# Substitutions in a minibinder against aklanonic acid methyltransferase DnrC

The target is aklanonic acid methyltransferase DnrC from Bacillota.

Target sequence: MAHKFNPGNKRKLDDQWRRQNLPPKPTLEKLGLNSDDTLADVGCGIGYFTIPAAEVIKSPNKVFALDTSEEMLAEVEKRADDAGISNIVLIKTEEYGLKLPDQAVSFVLLVNVLHEIDNQEGFLGEVYRILKTDGKIALIDWEKKATEMGPPLDHRISSQDAQGLLQTASFELLKEMSFAETFYGLVAIKK

Starting binder: MAEELIRKFVERAEKFQEEALKNGSTNFRREFYELHDELYEKFFEKTRDDKSPEAERLREEAFEAYIKLITIMQALNREFRRRRREREEQ

This is the structural model for those sequences.
């Protein structure tokens, strides 16, 4: 991930390769997002999943777009406006402070974020806090194998290690999946 | 009384919205985030351990206000984006 969020980097985050490997709506369907959910997109970036999720989720329910970068949130806001979408709520967060109340959402999306987090247990504890009972976290990250694109191999978290982190954070794993052999997906529930 | 304090946060945001629209001021994002953080700290962080039905009811009301503060800021951004587009088209 680039340290600077310049316009060229934003375009790369939403390029044709990403749409082939993680097509937005089919991916959300596989993860089990329902129109009755209230979603937090944690580390939302430019809104690659935020915008499609807001189209799935029906009024009066909201999509909370969470990011530490005001620049990323401004891009999400612009994209939402251009698409005529009005159910996105933009929240500037701290890395370990998601700025949502306890049990505020039914679904948390965490895509390509966990591998960049130093205190993963503390972070997942914060995710656990904002989820309702029976709420779900959907985690997507890079398979821990050599690929042409993505973070360095030694920065990646294997699916097995991610499952362990979810269990330590008191989540119960519901399902495991793969996207284009490049990404793994995990869905876990807060009991 | 705490319900009245929650309403005052929304009133502050609405007055700020009116002033920004009248003055054409686009320097408002930081103030909205600060107001939002103040509400979050006062009604969620500091009350987190209070499990009484009264505290839960107040947090529900505060959450509605929390969302409203952010949506007011987003509406301001949309309006100023619309105004900028109109100037560029003339």
């Amino acid at each position: 991930m680039a340290h600077k969020f310049n316009p060229g980097n934003k375009r790369k985050l939403d390029d044709q390769w990403r749409r082939q490997n993680l097509p937005p709506k089919p991916t959300l369907e596989k993860l089990g997002l329902n129109s009755d959910d209230t979603l937090a997109d944690v580390g939302c970036g430019i809104g690659y999943f935020t915008i499609p999720a807001a189209e799935v989720i029906k009024s009066p329910n909201k999509v909370f777009a969470l990011d530490t970068s005001e620049e990323m949130l401004a891009e999400v806001e612009k994209r939402a406006d251009d698409a005529g979408i009005s159910n996105i709520v933009l929240i500037k967060t701290e890395e370990y402070g998601l700025k949502l109340p306890d049990q505020a959402v039914s679904f948390v999306l965490l895509v390509n974020v966990l591998h960049e987090i130093d205190n993963q247990e503390g972070f997942l504890g914060e995710v656990y806090r904002i989820l309702k009972t029976d709420g779900k976290i959907a985690l997507i990250d890079w398979e821990k194998k050599a690929t042409e694109m993505g973070p360095p191999l030694d920065h990646r978290i294997s699916s097995q290690d991610a499952q362990g982190l979810l269990q330590t954070a008191s989540f119960e794993l519901l399902k495991e999946m793969s996207f284009a052999e490049t990404f793994y997906g995990l869905v876990a529930i807060k009991k | 009384m705490a319900e009245e304090l929650i309403r005052k946060f929304v009133e502050r945001a609405e007055k700020f919205q009116e002033e920004a629209l009248k003055n054409g001021s686009t320097n408002f994002r930081r103030e909205f985030y600060e107001l939002h953080d103040e509400l979050y700290e006062k009604f969620f962080e500091k009350t987190r351990d209070d499990k009484s039905p009264e505290a839960e009811r107040l947090r529900e009301e505060a959450f509605e206000a929390y969302i409203k503060l952010i949506t007011i800021m987003q509406a301001l951004n949309r309006e100023f984006r619309r105004r900028r587009r109109e100037r560029e088209e003339q």

All structures and changes in binding described here are computed predictions, not measurements.

## Trial 1: methionine 73 to isoleucine, glutamine 74 to phenylalanine

The predicted effect of this pair is much weaker binding than the starting design. The binder's Gln74 hydrogen-bonds to the target backbone at Ile88 and Leu90. Phenylalanine cannot make those bonds and rests against target Glu77, while Ile73 loses methionine's glancing contact with that glutamate. The missing bonds are a likely cause, though the two substitutions cannot be separated.

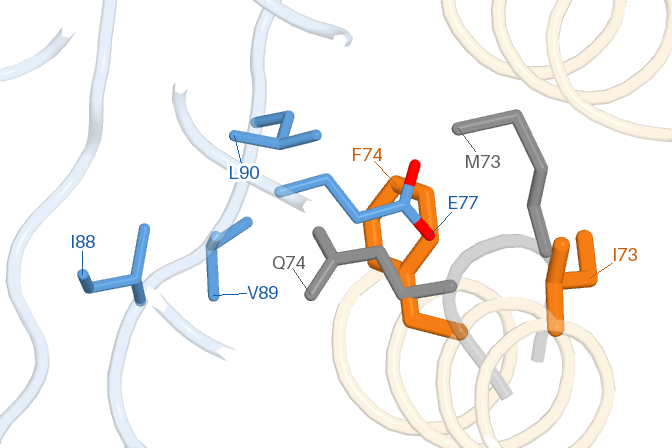
Binder glutamine 74 to phenylalanine and methionine 73 to isoleucine near target Glu77, Ile88, Val89 and Leu90, with old side chains gray, new ones orange and target residues blue. Dashes in these pictures mark polar contacts in a single prediction; a bond that most other predictions lack is treated as absent in the text.

## Trial 2: tyrosine 40 to glycine, arginine 78 to glycine

This form is predicted to perform far worse than the starting design. Tyr40, on the binder's second helix, lies against target Lys99 and Leu100 and hydrogen-bonds to Arg129 and the Leu100 backbone. Glycine keeps none of this. The binder also loses Arg78's contact with target Asp81, and both glycines may loosen their helices.

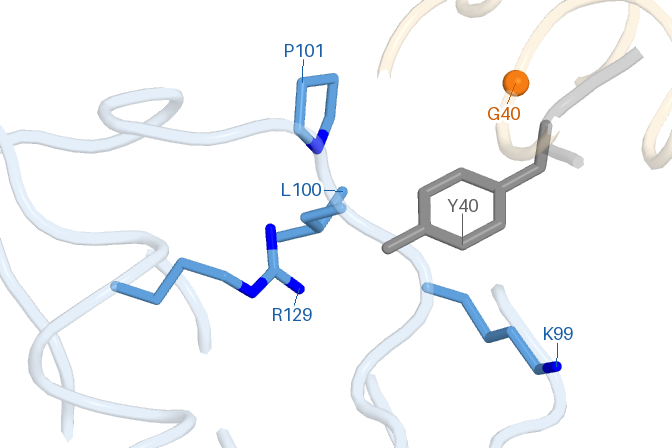
Binder tyrosine 40 to glycine, with target Lys99, Leu100, Pro101 and Arg129.

## Trial 3: asparagine 77 to proline

Asparagine 77 to proline is strongly unfavorable for predicted binding. The binder's Asn77 hydrogen-bonds to target Glu77, whereas proline makes no lasting contact. Proline also lacks the backbone NH a helix needs, and distortion of the third helix could explain why nearby Gln74 loses its bond to target Leu90.

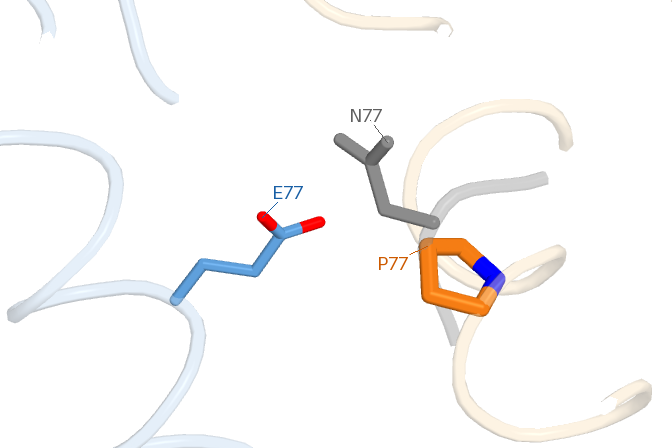
Binder asparagine 77 to proline, with target Glu77.

## Trial 4: arginine 81 to glutamine

The computed verdict on arginine 81 to glutamine is strongly unfavorable. The binder's Arg81 forms a salt bridge with target Asp81, which the shorter, neutral glutamine does not engage. Farther away, binder Tyr40 and Tyr66 lose hydrogen bonds to the target backbone, so the bridge may help seat the whole binder.

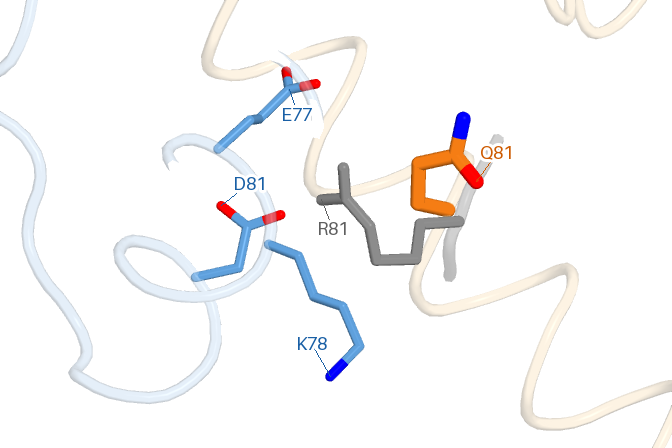
Binder arginine 81 to glutamine, with target Glu77, Lys78 and Asp81.

## Trial 5: phenylalanine 44 to asparagine

With phenylalanine 44 to asparagine, predicted engagement is comparable to the starting design. Both side chains reach from a binder loop to target Pro101, suggesting that this contact needs no aromatic ring. The substitution is not kept.

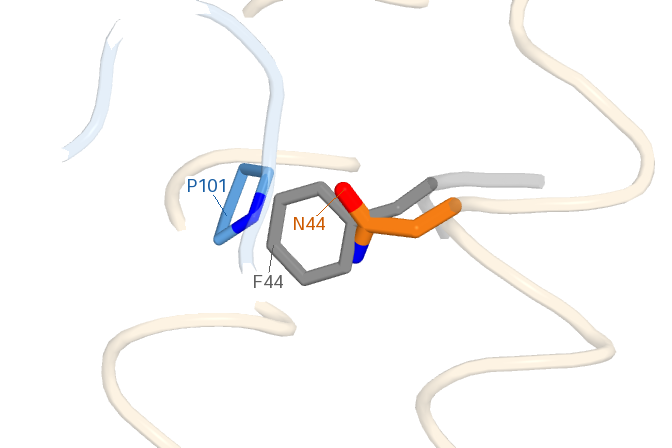
Binder phenylalanine 44 to asparagine, with target Pro101.

## Trial 6: leucine 69 to isoleucine

The isoleucine 69 form is predicted to perform better than the starting design, and becomes the best design so far. Neither side chain at this third-helix position steadily touches the target, so contacts do not explain the gain. Altered packing within the binder is one possibility.

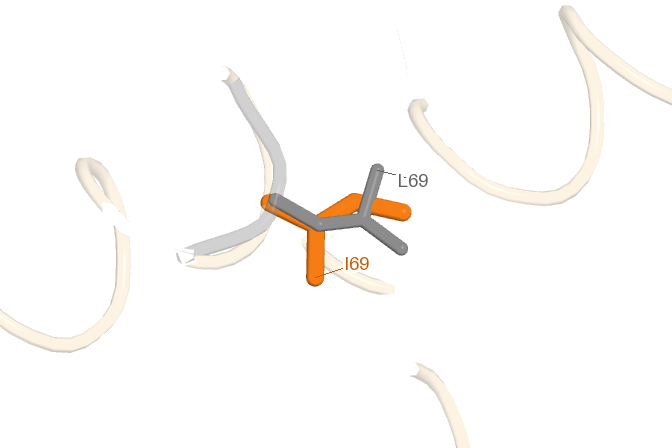
Binder leucine 69 to isoleucine, with no target residue close enough to draw.

## Trial 7: arginine 48 to aspartate, isoleucine 70 to tryptophan

Together these substitutions are strongly unfavorable for predicted binding. Arg48, in a binder loop, forms a salt bridge with target Asp102 despite the like charge of nearby Arg129. Aspartate contacts neither. Binder Ile70 sits against Val89 and Leu90 on a target strand, while the bulkier tryptophan meets Ile91 and Lys92 instead. Either the lost bridge or a poor fit could be responsible.

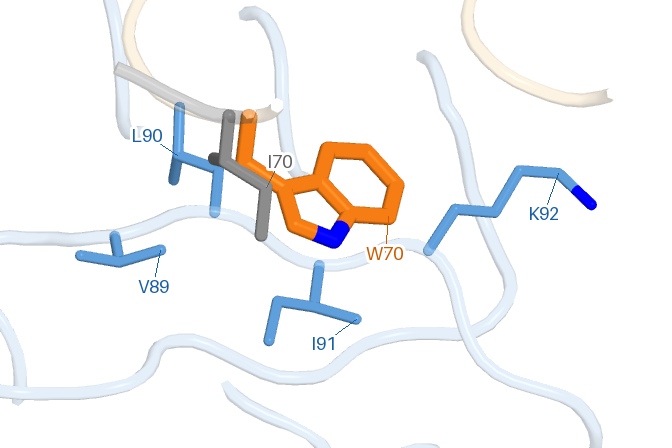
Binder isoleucine 70 to tryptophan, with target Val89, Leu90, Ile91 and Lys92.

## Trial 8: glutamine 74 to methionine, arginine 78 to glutamate

The prediction for this pair is unfavorable relative to the best design so far. Binder Met74 stays against target Glu77, Ile88 and Leu90 but cannot reproduce glutamine's backbone hydrogen bonds. Binder Glu78 puts a negative charge beside target Asp81, where arginine offered a positive one. Both plausibly contribute.

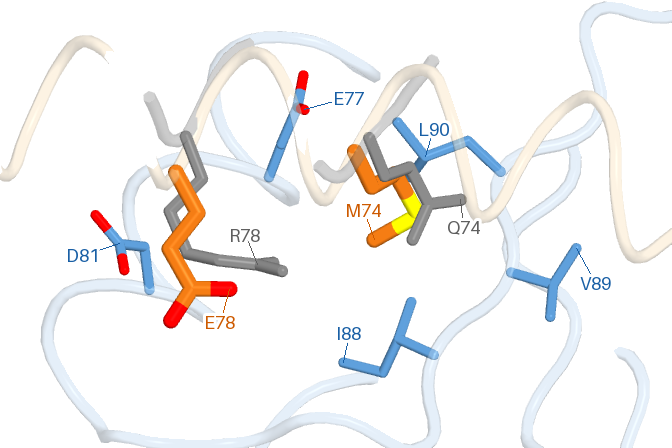
Binder glutamine 74 to methionine and arginine 78 to glutamate, with target Glu77, Asp81, Ile88, Val89 and Leu90.

## Trial 9: arginine 48 to valine, arginine 81 to glutamate

Modelled engagement falls below that of the best design so far. The binder gives up its salt bridges to target Asp102 and Asp81, and neither replacement makes a steady contact. The direction agrees with trial 4, although charge alone does not explain why the neutral glutamine there brings the larger drop.

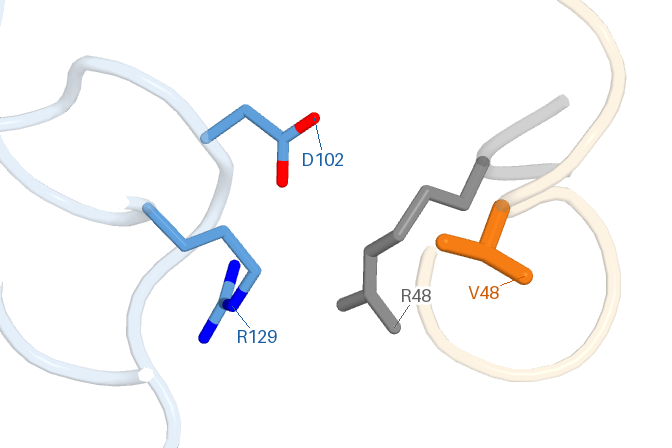
Binder arginine 48 to valine, with target Asp102 and Arg129.

## Trial 10: leucine 39 to phenylalanine, threonine 71 to glutamate

This form is predicted to outperform the best design so far, and both substitutions are carried forward alongside Ile69. Binder Thr71 has no steady target contact, but the longer, negatively charged glutamate forms a salt bridge with target Lys62. Binder position 39 stays out of contact with either side chain. The bridge is the visible explanation, but an indirect contribution from Phe39 cannot be excluded.

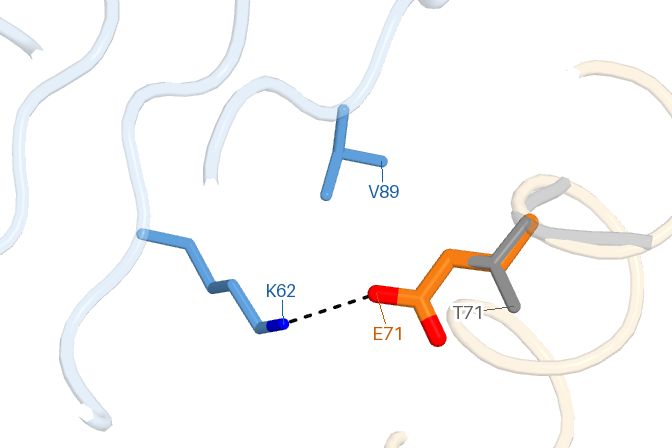
Binder threonine 71 to glutamate, with target Lys62 and Val89.

## Trial 11: tyrosine 33 to phenylalanine

Tyrosine 33 to phenylalanine is strongly unfavorable for predicted binding. Only a hydroxyl is removed from the binder's second helix, and the ring still lies against target Glu70 and Lys92, so local contacts do not explain the drop. Elsewhere, new salt bridges appear, but binder Phe63 loses target Phe64 and Leu100, and binder Ile70 loses target Ile91. The hydroxyl may help maintain the seating that allows this hydrophobic packing.

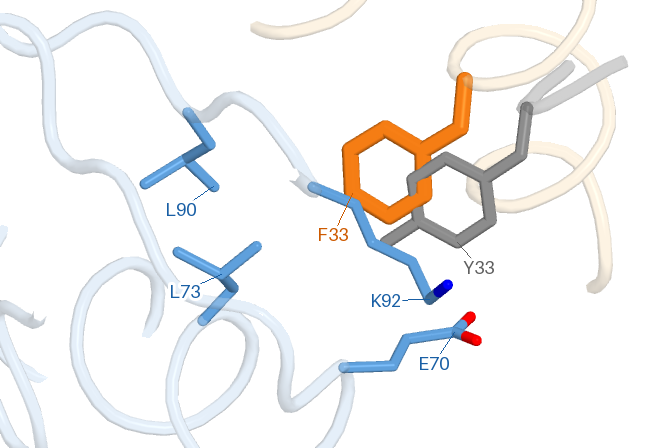
Binder tyrosine 33 to phenylalanine, with target Glu70, Leu73, Leu90 and Lys92.

## Trial 12: asparagine 23 to threonine, arginine 82 to lysine

The computed effect of this pair is neutral, and it is not kept. These positions, on the binder's first and third helices, make no steady target contact before or after, and each retains its polar or charged character.

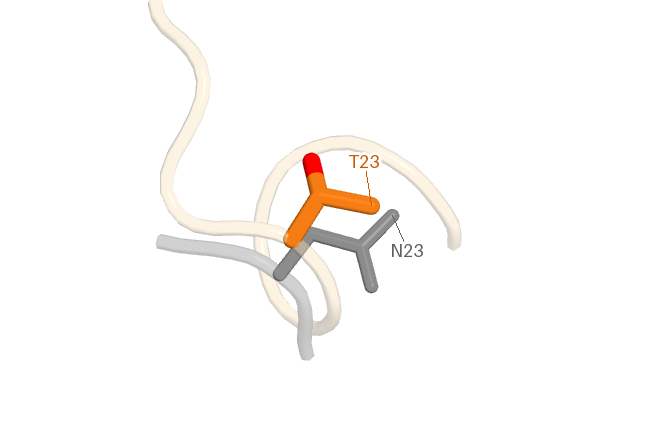
Binder asparagine 23 to threonine, with no target residue close enough to draw.

## Trial 13: arginine 87 to alanine

Arginine 87 to alanine leaves predicted engagement comparable to the best design so far, and is not adopted. Near the end of the binder's third helix, neither residue engages the target, which probably explains why this positive charge is dispensable.

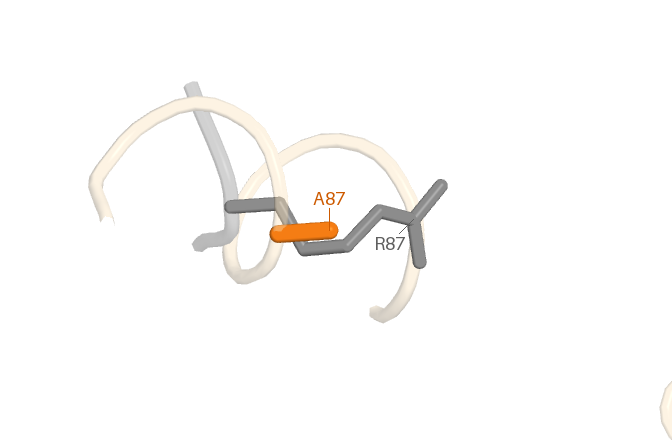
Binder arginine 87 to alanine, with no target residue close enough to draw.

## Trial 14: arginine 29 to lysine, lysine 42 to arginine

This form is predicted to perform on a par with the best design so far, which stands. Both substitutions conserve charge on the binder's second helix. Arg29 bridges to target Glu77 in the starting design but has no steady contact by this stage, and lysine merely grazes target Glu70. Binder position 42 remains out of contact.

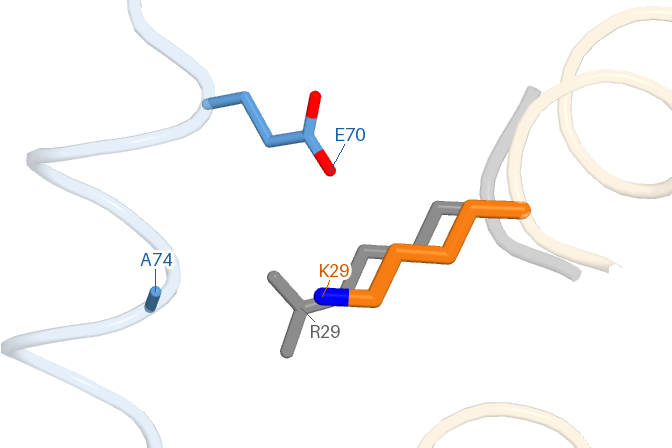
Binder arginine 29 to lysine, with target Glu70 and Ala74.

## Trial 15: glutamine 74 to leucine

Glutamine 74 to leucine is unfavorable for predicted binding. The bonds to the target's Ile88 and Leu90 backbone disappear, and the binder shifts, placing leucine against target Lys62, Asn87 and Val89. Binder Tyr40 also loses its bond to target Leu100. Tested alone, this substitution supports what trials 1 and 8 suggest: a nonpolar side chain cannot replace an amide paired with the target's strand.

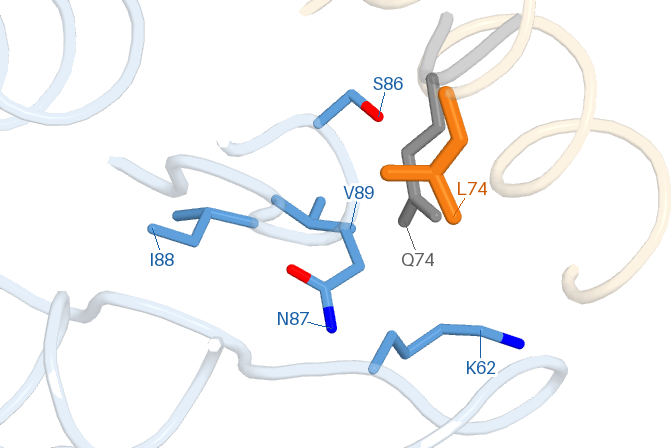
Binder glutamine 74 to leucine, with the old binder laid onto the new pose beside target Lys62, Ser86, Asn87, Ile88 and Val89.

## Trial 16: tyrosine 66 to leucine, arginine 78 to glycine

The prediction for this pair is unfavorable. Binder Tyr66 hydrogen-bonds to the backbone of target Lys99, while leucine, lacking a hydroxyl, only brushes that residue. Binder Gly78 likewise retains just a trace of arginine's contact with target Asp81. Either loss could account for the decline.

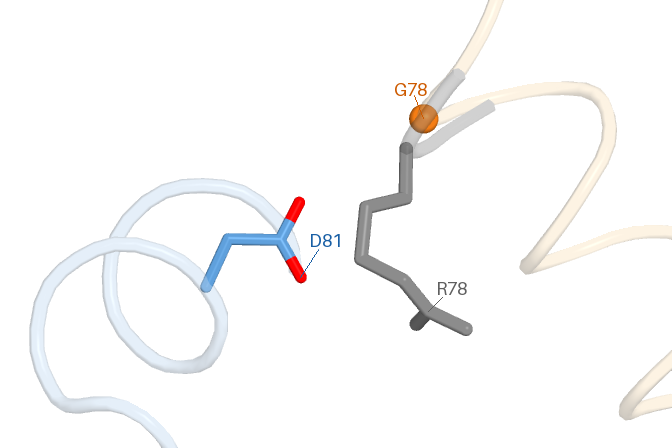
Binder arginine 78 to glycine, with target Asp81.

## The final design

The best design overall comes from trial 10 and carries leucine 39 to phenylalanine, leucine 69 to isoleucine and threonine 71 to glutamate. It is predicted to bind far better than the starting design, with a confidently modelled interface.

Final binder: MAEELIRKFVERAEKFQEEALKNGSTNFRREFYELHDEFYEKFFEKTRDDKSPEAERLREEAFEAYIKIIEIMQALNREFRRRRREREEQ

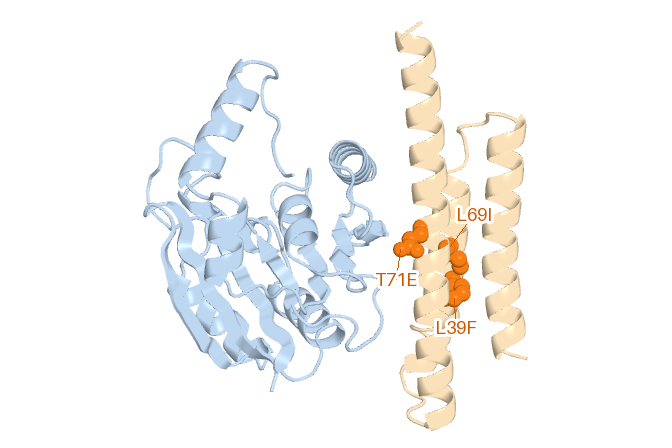
The whole final complex, with the target pale blue, the binder pale orange and side chains that differ from the start as orange spheres.

## What this target wants from a binder

The predictions favor a hydrophobic center surrounded by well-placed polar groups. Binder Phe63, Ile67 and Ile70 cover target Phe64, Val89, Ile91, Leu100 and Pro101, although none is tested alone. Around them, hydrogen-bonding side chains are favored: Gln74 for the target backbone at Ile88 and Leu90, Asn77 for target Glu77, and Tyr40 and Tyr66 for the target's Lys99–Leu100 loop. Binder position 33 prefers tyrosine to phenylalanine.

The favored charges complement the target's. Binder Arg78, Arg81 and Arg85 face target Asp81 and Asp82, and binder Arg48 pairs with target Asp102. Binder Glu71 and Asp37 meet target Lys62 and Lys99. Of these, only Arg81 is tested in isolation.

The predictions argue against nonpolar residues at binder position 74, proline at 77 and loss of the positive charge at 81. With less certainty, because the substitutions come in pairs, they disfavor glycine at 40 or 78, tryptophan at 70, leucine at 66 and acidic residues facing the target's aspartates. Binder positions 23, 29, 42, 44, 82 and 87 tolerate the changes tried, while Ile69 shows that a residue outside the interface can still improve predicted binding.